Substitutions in a minibinder against a fungal glutathione peroxidase

This site on a fungal glutathione peroxidase poses a mixed chemical problem. Tyrosine rings, a proline and a cysteine lie beside lysines and a histidine, so a binder has to cover nonpolar surface while accommodating polar and charged groups. The structures and binding effects described here are all computed, and only experiments could confirm them.

Target sequence: MAAKQAAEKLISSHKVAVFSKTYCPYCHKTKSTLQGLNVPNVGILELDTESNGSDIQAYLKDKTGQNSVPNVFINGKHIGGNSDLQDLHSKGELQKLIAA

Starting binder, 86 residues: SDDDDDDDDVDALEEFIEDLEEYADDDDGLKDFKKDDAREYYRKLKRAIRYHVRKLDGKLSPKLEEKVEEVFDKLAEKYERVIEKN

Computed backbone of the complex, before any changes:
Amino acid sequence: MAAKQAAEKLISSHKVAVFSKTYCPYCHKTKSTLQGLNVPNVGILELDTESNGSDIQAYLKDKTGQNSVPNVFINGKHIGGNSDLQDLHSKGELQKLIAA
Amino acid sequence: SDDDDDDDDVDALEEFIEDLEEYADDDDGLKDFKKDDAREYYRKLKRAIRYHVRKLDGKLSPKLEEKVEEVFDKLAEKYERVIEKN
Repeated sequence: MAAKQAAEKLISSHKVAVFSKTYCPYCHKTKSTLQGLNVPNVGILELDTESNGSDIQAYLKDKTGQNSVPNVFINGKHIGGNSDLQDLHSKGELQKLIAA
Repeated sequence: SDDDDDDDDVDALEEFIEDLEEYADDDDGLKDFKKDDAREYYRKLKRAIRYHVRKLDGKLSPKLEEKVEEVFDKLAEKYERVIEKN
């Protein structure tokens, strides 16, 4: 219940929502890519520092089928993880999603 | 069900170790890190290890403790190599 609300709030309130862990190098890569594109509205939730982080991660698995981090949403739509984000970036498609 | 707080802490540590093992085995994972970013993530790694170990103080099995030390040593070496080069 609280986990669903926290996840959906981040997703709906930000252009890009990233569910992350502070020690994760793939999350770092995702954040760096977004920072390099000057995304104006990035919401980040560090699941390893949240008291209900495992519940949020479980909710995201139910919602999207993805248990891993980083777990990325753009314009409220599930994008996937770092590899999915990097693939969109290399094709120029990430830039278009951020501009829309 | 949700009343298994100690089991949740053990599960969280095991998940953390699995994540770290994956990162330690990925030779390409840190190639794009800049020196300052590598320092920051090394600090975060140490903090995360401390957090999980402290939560299980007195409950951490010697086998899990050894695994944490092993995977930390591997990652520490990788991050320090990035910090020294760029």

Each step makes one substitution in the template, meaning the best design so far. Both chains have a Y23, so watch which is meant.

Step 1, F16Y, is predicted to bind worse. F16, in the binder's first helix, rests against target Y23, and with tyrosine there the complex cannot be modelled reliably. The added hydroxyl may be hard to accommodate at this ring contact.

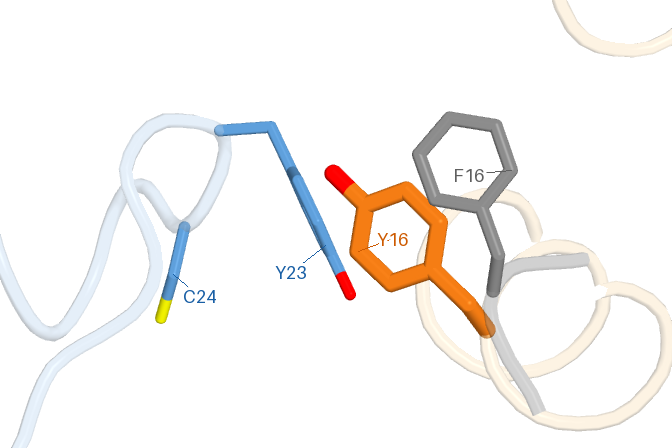
F16Y overlaid on the template's pose near target Y23 and C24, with the old side chain gray, the new one orange and target residues blue. Throughout, dashed lines are the polar contacts of just the one model drawn; the text follows the consensus of the predictions, so the two can differ.

Step 2, E15I, leaves predicted affinity about level. In the first helix, glutamate grazes target Q57 and N67, whereas isoleucine grazes target K21. Contacts appear elsewhere, including binder D19 with target Y23, while binder K44 leaves target T22. The exchange brings no net benefit, so E15 stays.

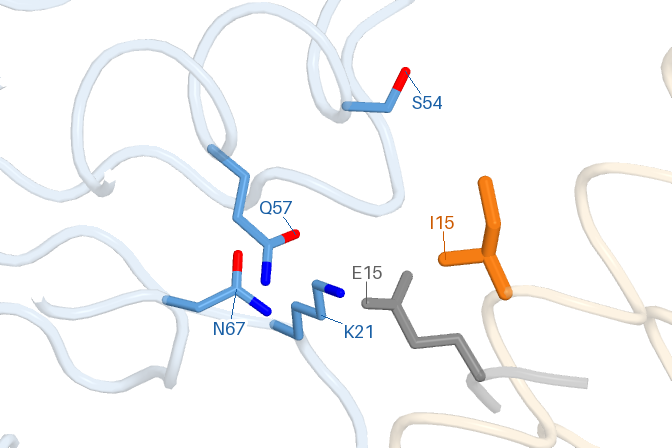
E15I with target K21, S54, Q57 and N67.

Step 3, Y41I, comes out far ahead in the prediction. The tyrosine, in the second helix, lies against target T22, Y23 and H28, and isoleucine keeps Y23 and H28. Binder F33 now also reaches target K29, and binder L45 reaches target Y23. A compact hydrophobic side chain probably lets its neighbors settle closer to the target. This becomes the template.

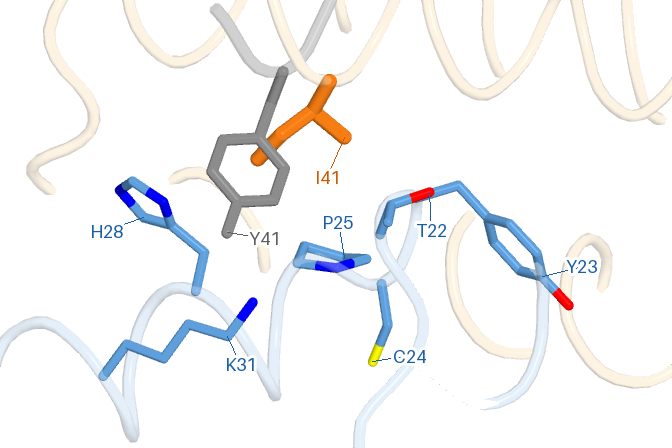
Y41I with target T22, Y23, C24, P25, H28 and K31.

With Y79K in step 4, predicted affinity decreases sharply. Y79, in the third helix, only brushes target P25, yet the lysine variant has no dependable binding mode. So light a contact hardly explains the loss, and the ring may instead support the binder's own fold.

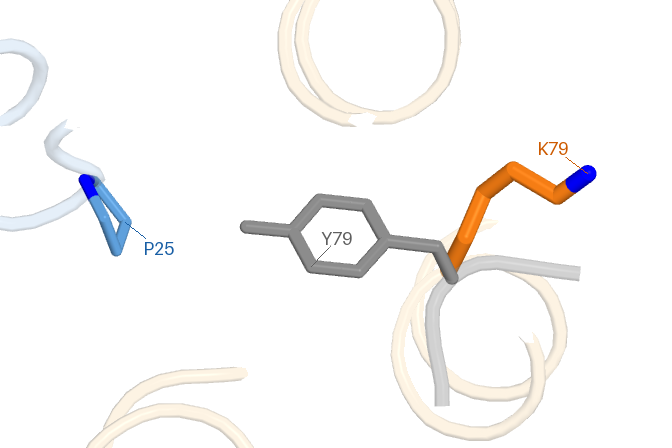
Y79K overlaid on the template's pose, with target P25.

Step 5, Y79R, is also predicted to bind much worse. The light touch on target P25 again gives way to an uncertain placement. Arginine's flat, charged end is apparently no better a stand-in for the ring than lysine's amine.

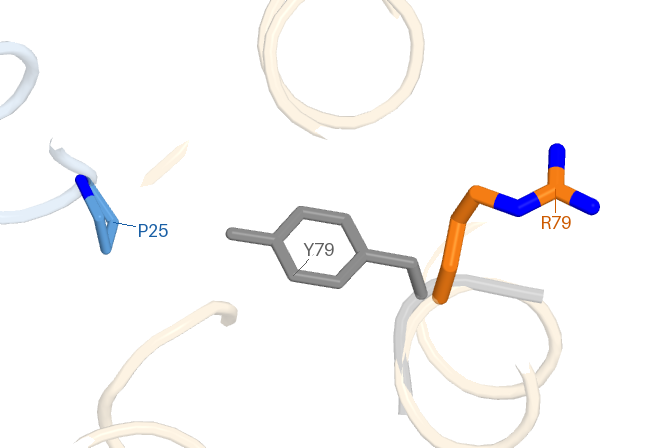
Y79R overlaid on the template's pose, with target P25.

Step 6, Y23W, is predicted to destabilize the complex severely. Binder Y23, in the first helix, spans target Y23, C24, P25 and Y26, and the tryptophan variant cannot be positioned with confidence. Being aromatic is evidently not enough, perhaps because the larger ring does not match this surface.

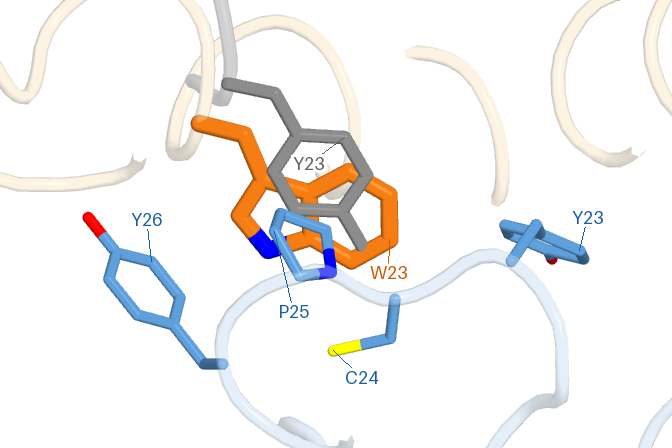
Binder Y23W with target Y23, C24, P25 and Y26.

F16E, in step 7, is expected to reduce affinity greatly. The ring against target Y23 becomes a carboxylate, and no trustworthy arrangement emerges. Covering a charge is costly, which plausibly adds to the loss of aromatic packing.

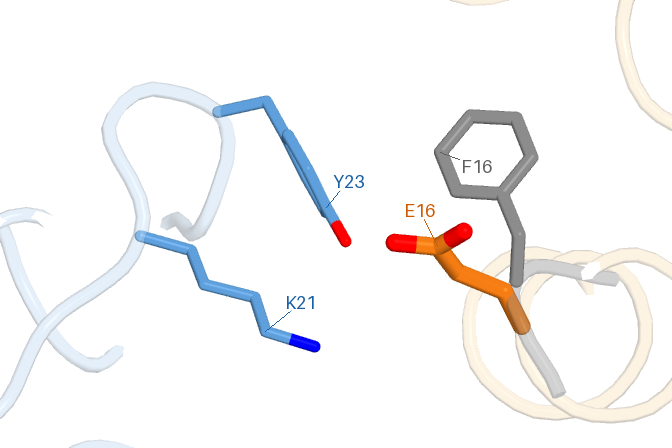
F16E overlaid on the template's pose, with target K21 and Y23.

Step 8, F16W, falls far behind in the prediction. Tryptophan offers target Y23 more ring surface than phenylalanine does, but the docking becomes uncertain. This suggests that shape matters here as well as hydrophobicity.

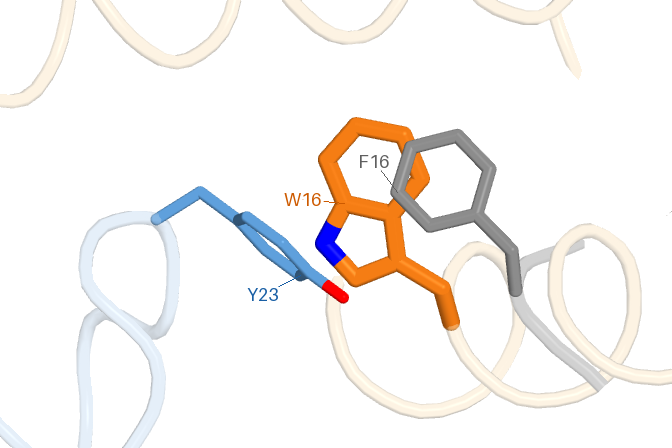
F16W with target Y23.

Step 9 repeats F16Y, now alongside I41, and it is predicted to bind much worse. Once more, replacing the phenylalanine against target Y23 leaves the complex poorly defined. The change at position 41 has not made the hydroxyl acceptable.

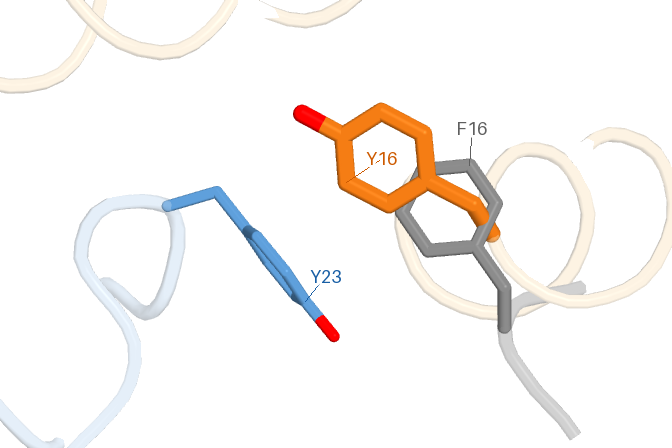
F16Y with target Y23.

In step 10, D8R, predicted affinity increases. Neither residue, at the start of the first helix, makes a lasting contact with the target, so the contacts offer no explanation. Arginine might ease repulsion within the binder's aspartate-rich N-terminal stretch. R8 joins the template.

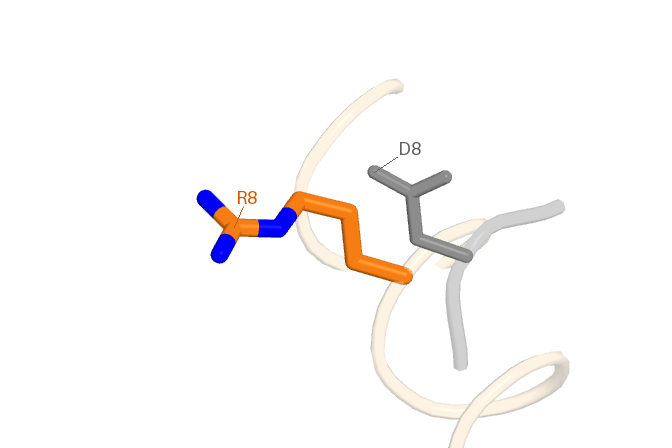
D8R, with no target residue near enough to draw.

Step 11, G29M, is expected to enhance affinity. This glycine, in the loop after the first helix, makes a backbone hydrogen bond to target K29. Methionine keeps that bond and lays its side chain over target P25 and Y26. Binder D28 gains a backbone hydrogen bond to target K29, though binder L45 leaves target Y23. A flexible, nonpolar chain likely suits the two rings, covering surface that glycine cannot reach. M29 is carried forward.

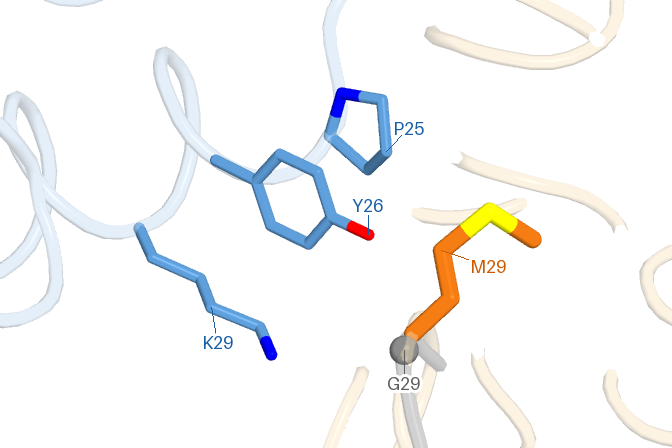
G29M with target P25, Y26 and K29.

Step 12, F16A, is predicted to destabilize the complex strongly. Alanine still touches target Y23, but the binder shifts. Its second helix gains contacts through K44, L45 and A48, while its loop loses D26's packing against target Y26 and the backbone hydrogen bonds from D28 and M29 to target K29. With smaller, larger and more polar replacements all losing, phenylalanine seems to provide the particular fit that holds the binder in register.

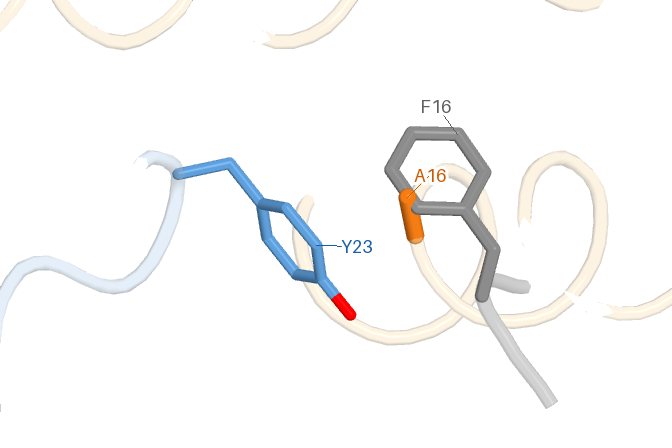
F16A with target Y23.

Step 13, K63A, makes no appreciable difference in the prediction. This third-helix position has no steady contact with the target as either lysine or alanine, consistent with a side chain that binding does not use. The template keeps K63.

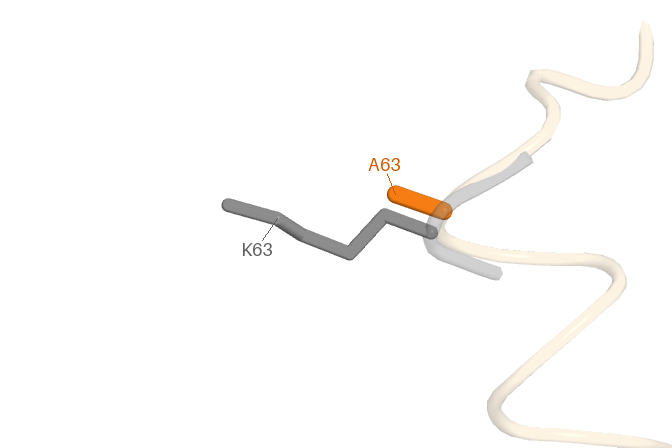
K63A, with no target residue near enough to draw.

After E15D in step 14, predicted affinity is essentially unchanged. In the current template E15 hydrogen-bonds to target Q57. The shorter aspartate loses that bond, and the one between binder D37 and target H28 also goes. These polar links probably add little, since water can satisfy the same groups. E15 is retained.

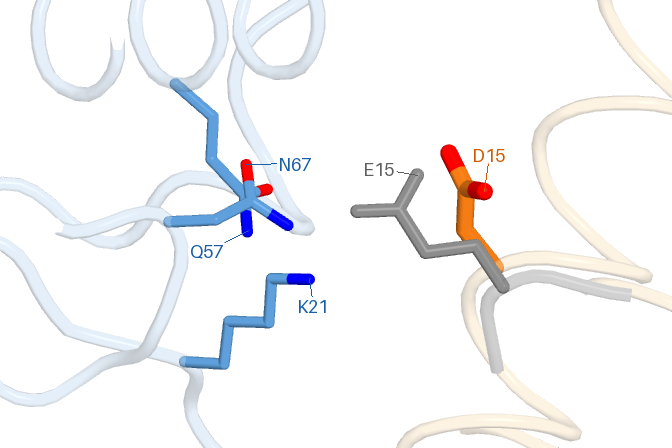
E15D with target K21, Q57 and N67.

Step 15, L30K, is expected to reduce affinity substantially. The loop leucine only skims target P25, and lysine makes no stable contact. Binder I41 and L45 gain packing, but the backbone hydrogen bonds from binder D28 and M29 to target K29 disappear. Leucine may hold the loop in the shape those bonds require, and a positive charge may also be unwelcome near the target's lysine.

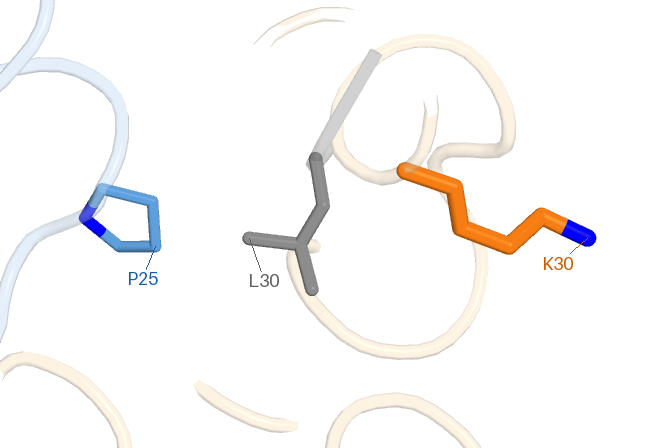
L30K with target P25.

Step 16, E22D, comes out about even in the prediction. Both acids, late in the first helix, make only glancing contact with target Y26, so side-chain length appears to matter little here. The template is unchanged.

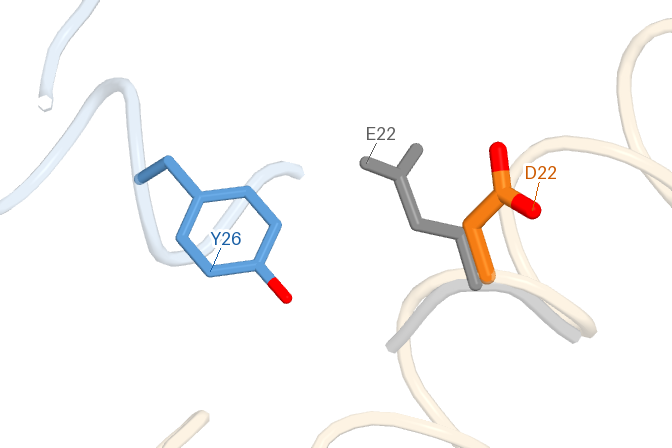
E22D with target Y26.

With Y23K in step 17, the design is predicted to bind far worse. The binder gives up the ring that covers target Y23 through Y26, and no credible placement remains. Taken with the tryptophan result, this suggests that the patch needs a flat side chain of about tyrosine's size.

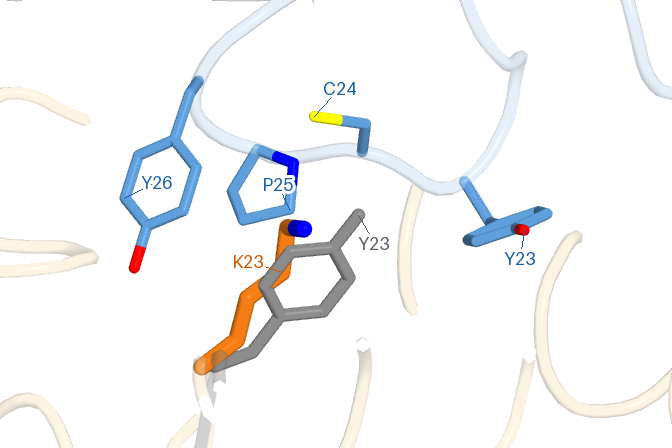
Binder Y23K overlaid on the template's pose, with target Y23, C24, P25 and Y26.

Step 18, F33E, lands far behind in the prediction. The loop phenylalanine nestles against target P25, H28 and K29, while glutamate only grazes H28 and K29. Binder I41 picks up P25, without making up the loss. An acid might look like a natural partner for histidine and lysine, but this spot apparently rewards covering their rings and carbon chains.

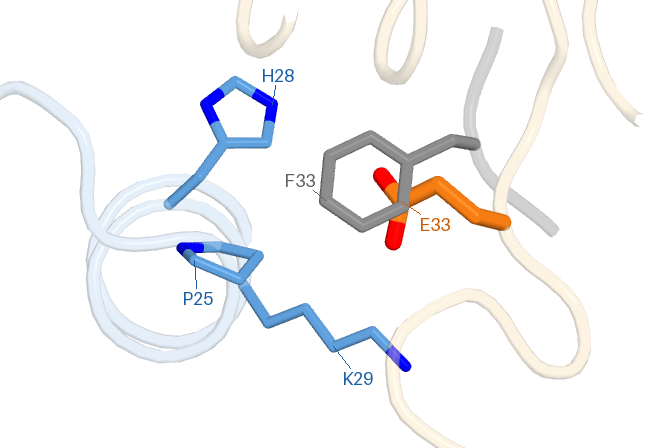
F33E with target P25, H28 and K29.

The best design overall is the template from step 11, carrying D8R, G29M and Y41I. It is predicted to bind much better than the starting binder, with a confidently modelled interface.

Final sequence: SDDDDDDRDVDALEEFIEDLEEYADDDDMLKDFKKDDAREIYRKLKRAIRYHVRKLDGKLSPKLEEKVEEVFDKLAEKYERVIEKN

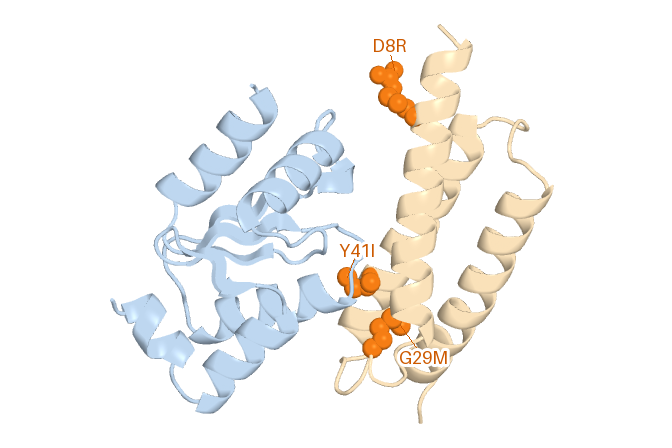
The final complex, with the target pale blue, the binder pale orange and the side chains that differ from the start as orange spheres.

For this target, the predictions favor closely fitted nonpolar coverage of the stretch from its Y23 to its K29. On the binder, that means phenylalanine at 16 against target Y23, tyrosine at 23 across target Y23 to Y26, and phenylalanine at 33 over target P25, H28 and K29. They prefer compact isoleucine to tyrosine at 41, and methionine to glycine at 29, with the loop's backbone hydrogen bonds to target K29 intact. They also favor keeping L30 and Y79, despite their slight contact, and arginine at 8, away from the interface.

Around that core, binder D19 forms a salt bridge with target K21, and binder D26 hydrogen-bonds to target Y26, though neither position was varied. Positions 15, 22 and 63 tolerate the changes tried. The things to avoid, going by the predictions, are charges in place of the binder's F16, Y23, L30, F33 or Y79, larger rings at 16 or 23, and a hydroxyl or a much smaller side chain at 16.